The target is a spore coat protein from Eubacteriales bacteria, or possibly one domain of it. Its site is a long, mostly helical surface where leucines and isoleucines mingle with charged and polar side chains.

Target sequence: MQQQDLAPNETMQLHEILTLKNLCLTKSITMSPLISDEELKTIIKNDIQKSVQHIKELREYLDESMIASSGNKE

Starting 92-residue minibinder: MRRRDIREKIREYWLDFILSFRDMMLAMVREVKKNPSLADPIADFMRDFEREVDEYTKDGGGDGPYRRVIKRLFRLFRERLELLEKELERKQ

In silico complex, binder last:
């Protein structure tokens, strides 16, 4: 199914958010073993789970946009 | 998906990131308070994180306010951690 046609700044914003979410997820996974407070571990675990879902959604938006906007060069 | 929906999602992702980031920073400060030996590793970790964020977001696009808030949160974290470390040294 075709995807929405994104403006260039929207595509850049989605890519920027995706990058930040990936960085935050990586840092949370790396930091989690250093944290001993169980309540804080739970907060971080829930954020990791939410971030994985958001990253999946962001990648889908970007894949749809890149396909729609990139097909015409060669 | 419609153009209006994607703009709303972009705002939601940014706001969610900022609030989650703030909560994570507060959690890290609390962890250092509970275990002061983690202060240097956590400070190094956050400094590297800020550097990576700056490298990947330097184009800025149209979201300058969100980037400014994120940079401010990094600054406030560093200041809070420094104050905590000074307090722990004085209490010893």
């Amino acid at each position: 199914m075709q995807q929405q046609d994104l403006a260039p700044n929207e595509t850049m914003q989605l890519h920027e958010i995706l990058t930040l979410k990936n960085l935050c997820l990586t840092k949370s996974i790396t930091m989690s073993p250093l944290i001993s407070d169980e309540e804080l571990k739970t907060i971080i675990k829930n954020d990791i789970q939410k971030s994985v879902q958001h990253i999946k959604e962001l990648r889908e938006y970007l894949d749809e946009s890149m396909i729609a906007s990139s097909g015409n060069k060669e | 998906m419609r153009r209006r929906d994607i703009r709303e999602k972009i705002r939601e992702y940014w706001l969610d990131f900022i609030l989650s980031f703030r909560d994570m920073m507060l959690a890290m400060v609390r962890e250092v308070k509970k275990n002061p030996s983690l202060a240097d590793p956590i400070a190094d970790f956050m400094r590297d994180f800020e550097r990576e964020v700056d490298e990947y977001t330097k184009d800025g696009g149209g979201d300058g306010p969100y980037r400014r808030v994120i940079k401010r949160l990094f600054r406030l974290f560093r200041e809070r951690l420094e104050l905590l470390e000074k307090e722990l040294e004085r209490k010893q």

The binder's first helix lays Ile6, Ile10, Tyr13, Trp14 and Phe17 along the site, while its second contributes Phe45 and Phe49. Each candidate edits the incumbent, the best design so far, and is judged against it. Every structure and binding verdict here is computed, not measured.

The first candidate puts proline in place of Met1 and serine in place of Asp16, and is predicted to be neutral. Position 1 has no lasting contact either way. Asp16 forms salt bridges with the target's Lys21 and Lys50 and rests against His54, whereas serine only grazes them. Those bridges appear dispensable, but the starting design stays.

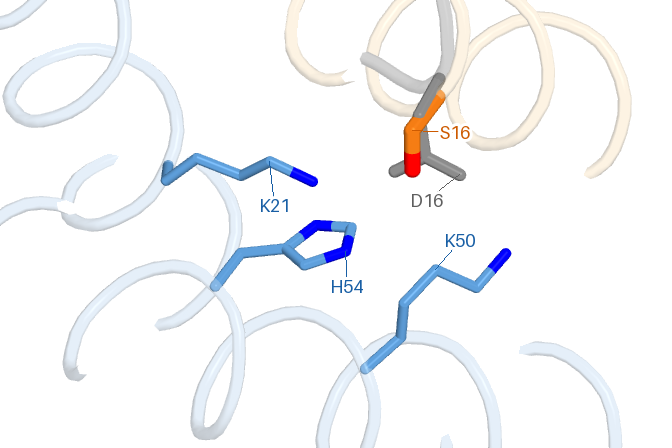
Serine (orange) in place of Asp16 (gray), with the target's Lys21, Lys50 and His54 (blue). In every panel, a dashed line is a polar contact in that particular model; some don't hold up in repeat predictions, and the text doesn't count them.

Lysine in place of Arg7, with leucine in place of Asp16, is expected to hurt. The old residues pair with opposite charges on the target, Arg7 with Glu10. The new complex cannot be modelled reliably, so there are no new contacts to explain the drop.

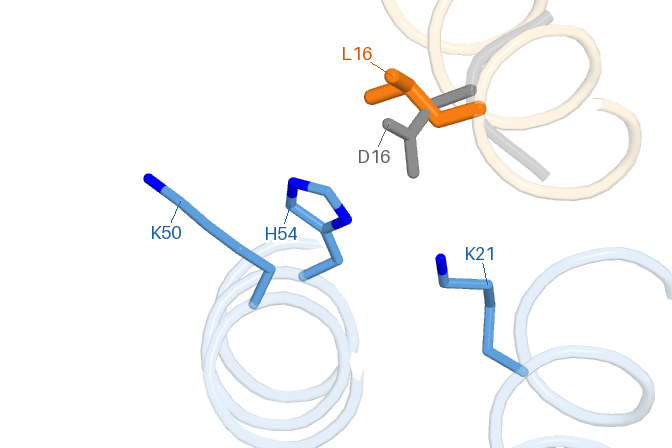
Leucine in place of Asp16, near the target's Lys21, Lys50 and His54.

Glutamine in place of Arg3 and isoleucine in place of Met24 leave predicted binding about the same. Glutamine gives up a salt bridge to the target's Glu10 and a hydrogen bond to its Asp5 backbone, while position 24 trades the target's Cys24 for Asp47. Neither edit is kept.

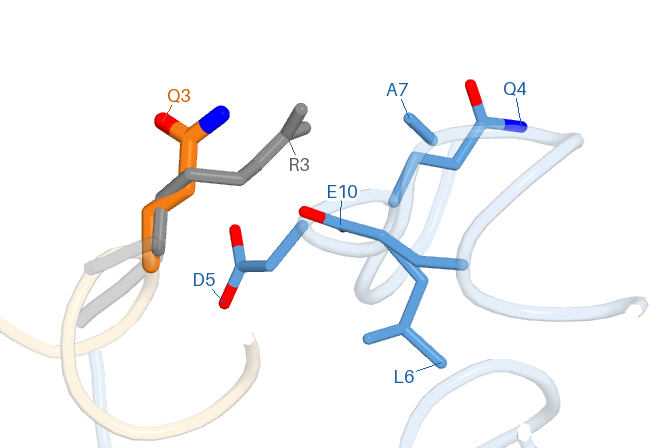
Glutamine in place of Arg3, with target residues including Asp5 and Glu10.

Next come alanine in place of Glu52 and lysine in place of Arg67, together predicted to be neutral. Alanine still touches the target's Leu23 but cannot form the bridge to Lys27, and position 67 loses a faint contact with the target's Glu16. Another charge pair seems optional, and the incumbent stands.

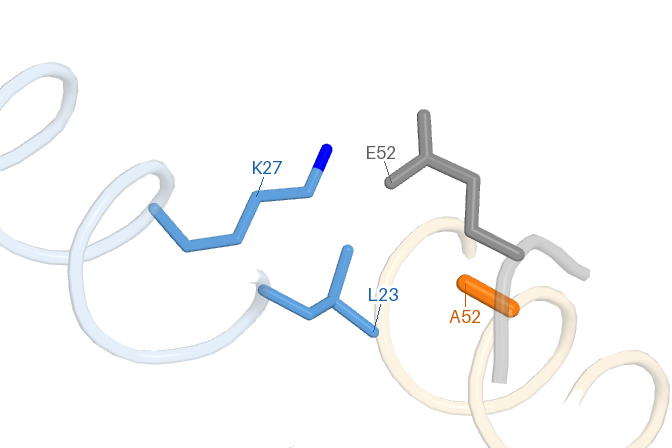
Alanine in place of Glu52, beside the target's Leu23 and Lys27.

Methionine in place of Arg4 and glutamate in place of Met24 are expected to make little difference. Position 4 stays off the interface. Glutamate exchanges contact with the target's Cys24 for a spot near its negatively charged Asp47. The contacts do not explain why this is tolerated, and the pair is set aside.

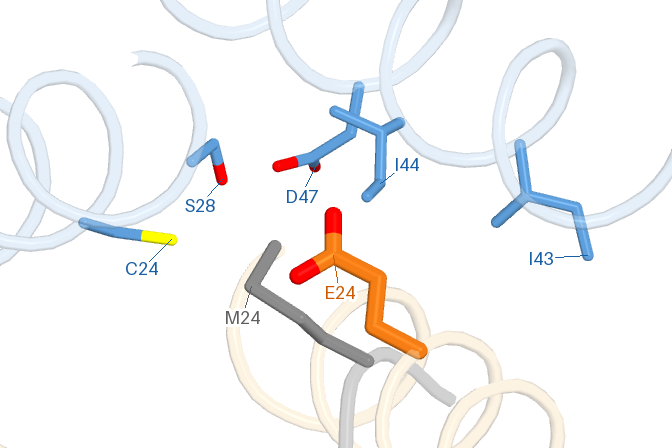
Glutamate in place of Met24, with target residues including Cys24 and Asp47.

With valine in place of both Trp14 and Phe45, the candidate is expected to be a weaker binder. On the target, position 14 keeps Ile17 but loses Leu20, and position 45 keeps Met31 but loses Lys27. Valine probably lacks the reach of an aromatic ring, though either edit could be responsible.

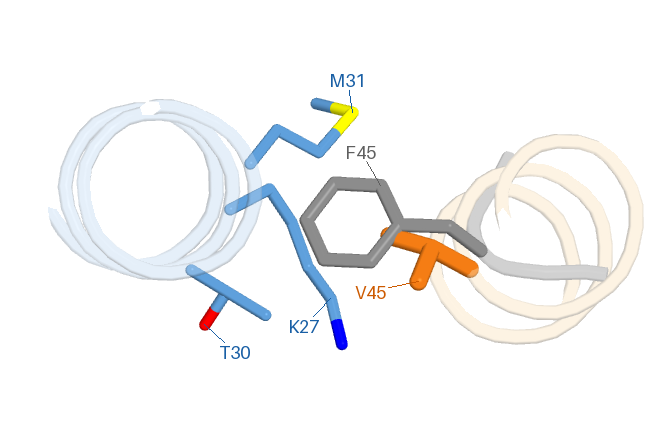
Valine in place of Phe45, facing the target's Lys27, Thr30 and Met31.

Valine in place of Tyr56 and proline in place of Thr57 are predicted to boost binding greatly. In this binder loop, tyrosine lies against the target's Thr19 and Leu23, and threonine against Leu20. Now valine covers Thr19 and Leu20, proline skims Glu16, and the binder's Asp59 gains a hydrogen bond to the target's Gln13. Proline restricts the backbone and may help seat the loop, but the credit belongs to the pair. Both edits enter the incumbent.

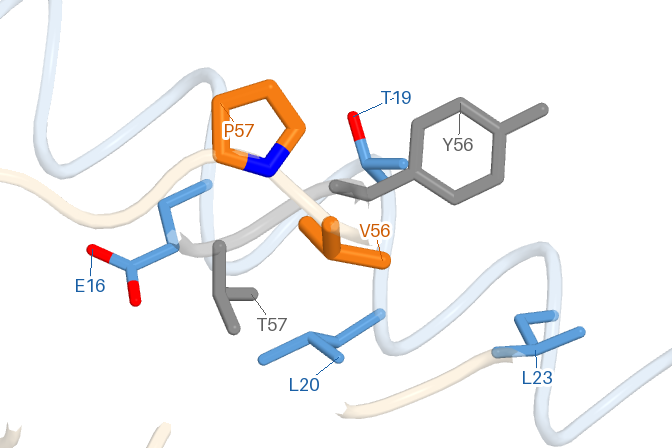
Valine and proline in place of Tyr56 and Thr57, with the target's Glu16, Thr19, Leu20 and Leu23.

Leucine in place of both Ile10 and Pro57 is predicted to be deleterious. The direct contacts hardly change: position 10 still meets the target's Gln13 and Leu14, and position 57 still brushes Glu16. However, the binder's Asp59 loses its hydrogen bonds to the target's Gln13 and Glu16, which fits the idea that proline organizes its neighbours.

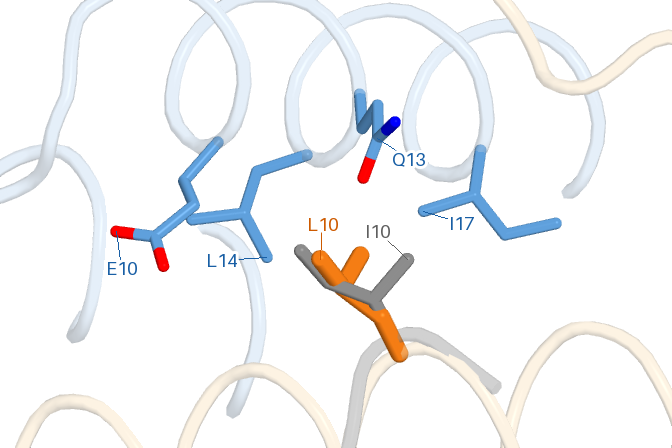
Leucine in place of Ile10, among the target's Glu10, Gln13, Leu14 and Ile17.

Arginine in place of Asp59 and tyrosine in place of Arg67 are expected to hurt badly. In the incumbent, Asp59 touches the target's Met12, Gln13 and Glu16, and Arg67 forms a salt bridge with that same Glu16. Neither replacement holds a steady contact. A new backbone hydrogen bond from the binder's Gly62 to Glu16 apparently cannot compensate.

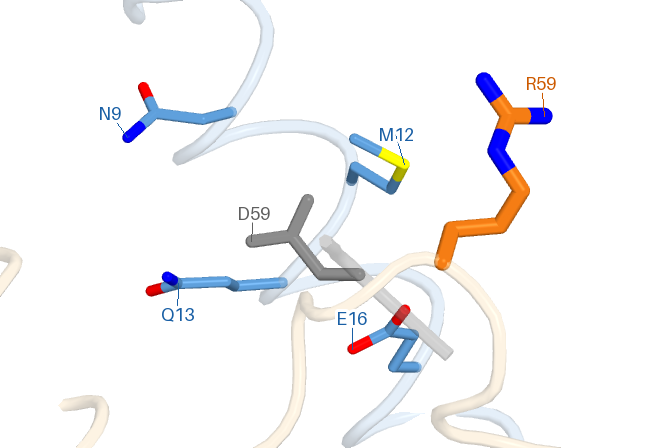
Arginine in place of Asp59, with the target's Asn9, Met12, Gln13 and Glu16.

Glutamine in place of Ser20, alongside arginine in place of Gly64, is predicted to be beneficial. Serine meets only the target's Asp47, while the longer glutamine also reaches Cys24 and hydrogen-bonds to Ser28. That reach may outweigh the binder's Asp59 letting go of the target's Gln13, although Arg64, with no stable contact, could act through the loop's shape. Both edits are carried forward.

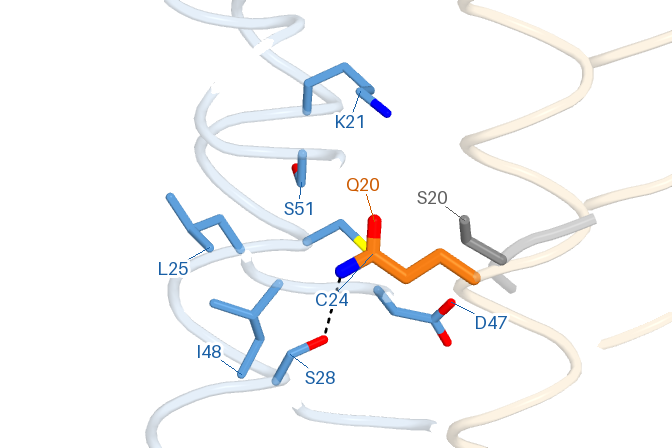
Glutamine in place of Ser20, with target residues including Cys24, Ser28 and Asp47.

Glycine in place of Phe45 and proline in place of Lys58 are predicted to diminish binding. The phenyl ring spans the target's Lys27, Thr30 and Met31, whereas glycine scarcely reaches Lys27. Position 58 grazes the target's Glu16 either way. Other binder residues close in on Met31, but losing the ring and putting flexible glycine in a helix are plausible costs.

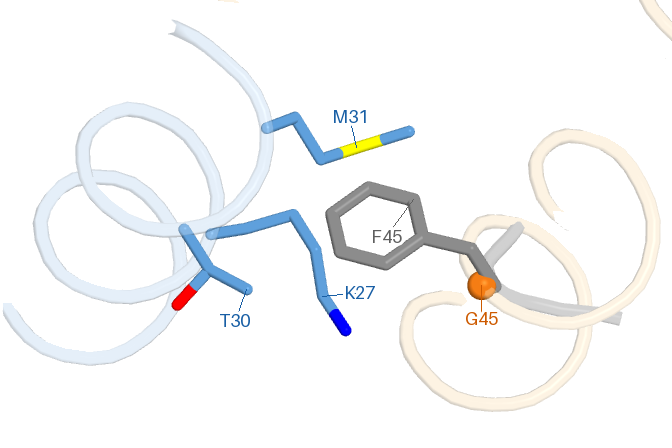
Glycine in place of Phe45, opposite the target's Lys27, Thr30 and Met31.

A candidate with glutamate in place of Ala27 and lysine in place of Glu52 is expected to be a much weaker binder. Alanine sits against the target's Ile35; glutamate instead meets Leu40 and Ile43, close to the acidic Asp37 and Glu39. Lysine keeps the target's Leu23 but faces its Lys27 with a like charge. Since alanine was tolerated at position 52 earlier, repulsion at one or both sites seems likelier than the missing bridge alone.

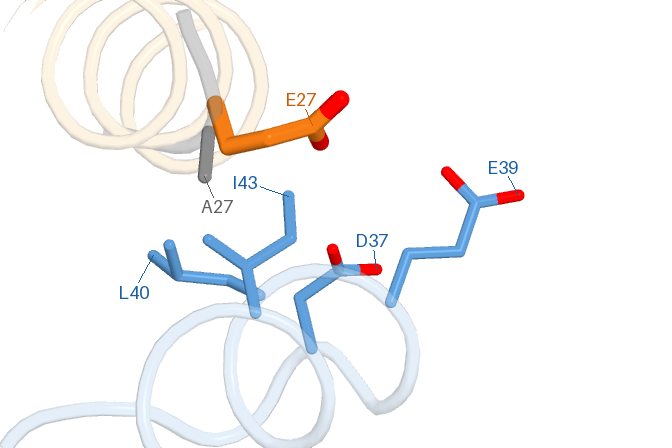
Glutamate in place of Ala27, with the old binder overlaid on the new pose by the target's Asp37, Glu39, Leu40 and Ile43.

Tyrosine in place of Lys9 and arginine in place of Glu31 are predicted to be strongly deleterious. Lys9 only skirts the target's Glu57 and Tyr61, but Glu31 nestles against its Leu34, Ile35 and Ser36, hydrogen-bonding to the serine's side chain and backbone. Losing those bonds could matter, though no dependable model of this complex emerges to show it.

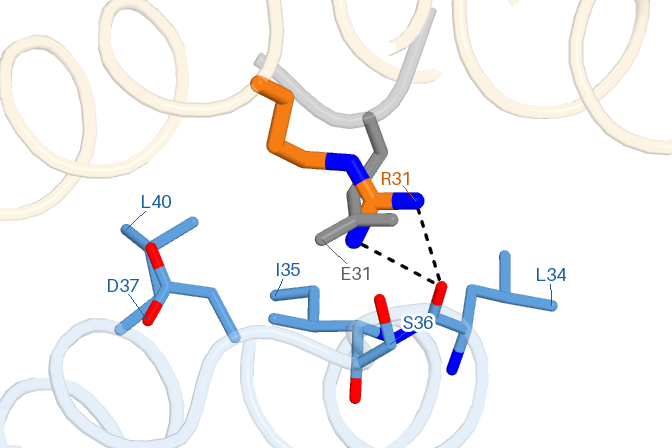
Arginine in place of Glu31, with target residues including Leu34, Ile35 and Ser36.

Leucine in place of both Tyr13 and Met24 is expected to hurt. Position 24 retains the target's Lys27, Ser28 and Met31. Position 13 retains the target's Ile17, His54 and Leu58 but, lacking a hydroxyl, loses the hydrogen bond to Glu57. That makes the tyrosine's removal the likelier cause.

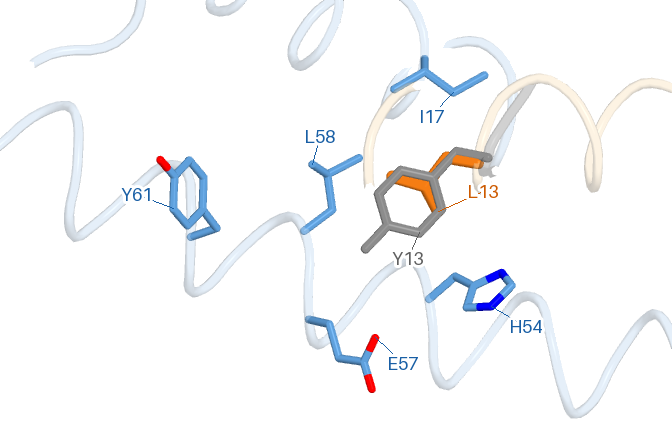
Leucine in place of Tyr13, among the target's Ile17, His54, Glu57, Leu58 and Tyr61.

Leucine in place of Phe49 and threonine in place of Val56 are predicted to diminish binding sharply. Leucine holds the target's Leu23 and Cys24 but no longer reaches Lys27. Threonine, shaped like valine but polar, leaves the target's Thr19 and Leu20 for Glu16. Both edits plausibly thin the nonpolar cover over the middle of the site.

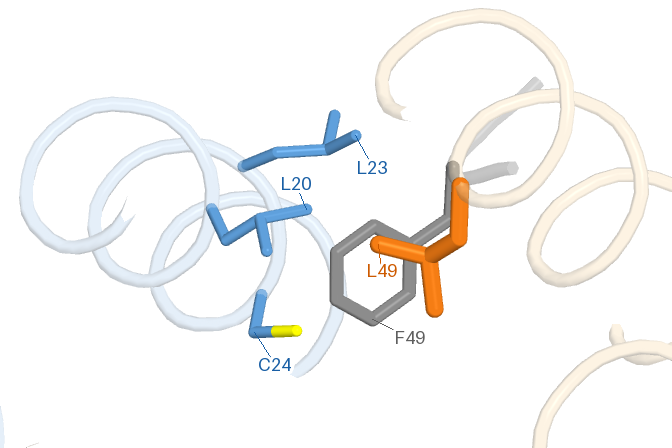
Leucine in place of Phe49, with the old binder overlaid on the new pose by the target's Leu20, Leu23 and Cys24.

Pairing arginine in place of Glu31 with leucine in place of Phe49 is expected to give a far weaker binder. The binder shifts on the target: Arg31 touches the target's Leu40 without the old bonds to Ser36, and Leu49 has no lasting contact. Each edit now features in two large predicted losses, but neither has been tested alone.

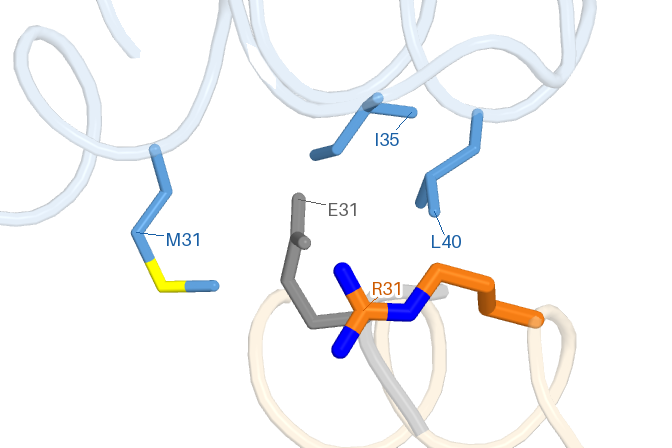
Arginine in place of Glu31, with the old binder overlaid on the new pose by the target's Met31, Ile35 and Leu40.

Methionine in place of Ile6 and isoleucine in place of Phe21 are expected to help. Methionine meets the same target residues as before, Leu6, Glu10, Leu14 and Tyr61, while position 21, previously out of contact, just brushes Cys24. The binder's Ile10, Tyr13 and Asp59 pick up the target's Glu10, Leu14 and Gln13 respectively, suggesting a snugger overall fit. Both edits are kept.

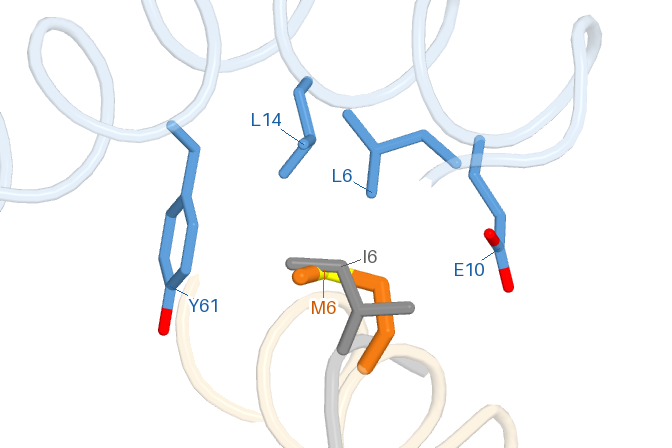
Methionine in place of Ile6, against the target's Leu6, Glu10, Leu14 and Tyr61.

That candidate is the best overall. It carries Met6, Gln20, Ile21, Val56, Pro57 and Arg64, and is predicted to bind far better than the starting design.

Final sequence: MRRRDMREKIREYWLDFILQIRDMMLAMVREVKKNPSLADPIADFMRDFEREVDEVPKDGGGDRPYRRVIKRLFRLFRERLELLEKELERKQ

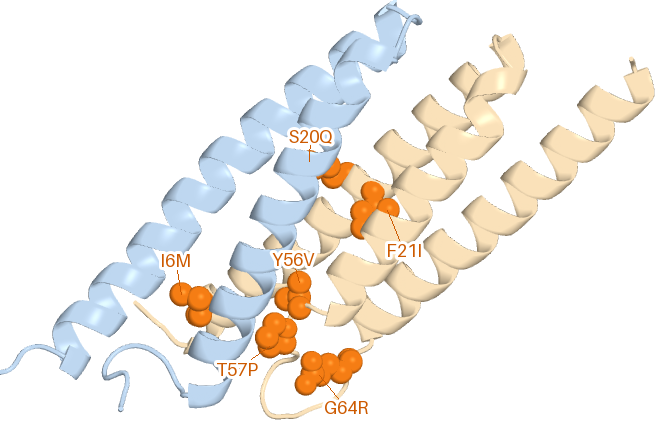
The final complex, with the target pale blue, the binder pale orange and side chains that differ from the start as orange spheres.

For this target, the predictions favor a long hydrophobic face with well-placed polar anchors, though paired edits leave each residue's role an inference. On the binder, that means nonpolar side chains at 6 and 10, aromatic rings at 14, 17, 45 and 49, and a tyrosine at 13 that can bond to the target's Glu57. They also favor glutamine at 20, whose hydrogen bond goes to the target's Ser51 in the final model, and glutamate at 31 to engage its Ser36. The largest predicted gain comes with the binder's Val56 and Pro57, which appear to set up Asp59 and Arg67 near the target's Gln13 and Glu16.

The starting salt bridges at binder positions 3, 16 and 52 look negotiable. The predictions discourage shrinking the interface aromatics, disturbing the loop, putting arginine at 31, and bringing like charges up to the target's Lys27 or its Asp37 and Glu39.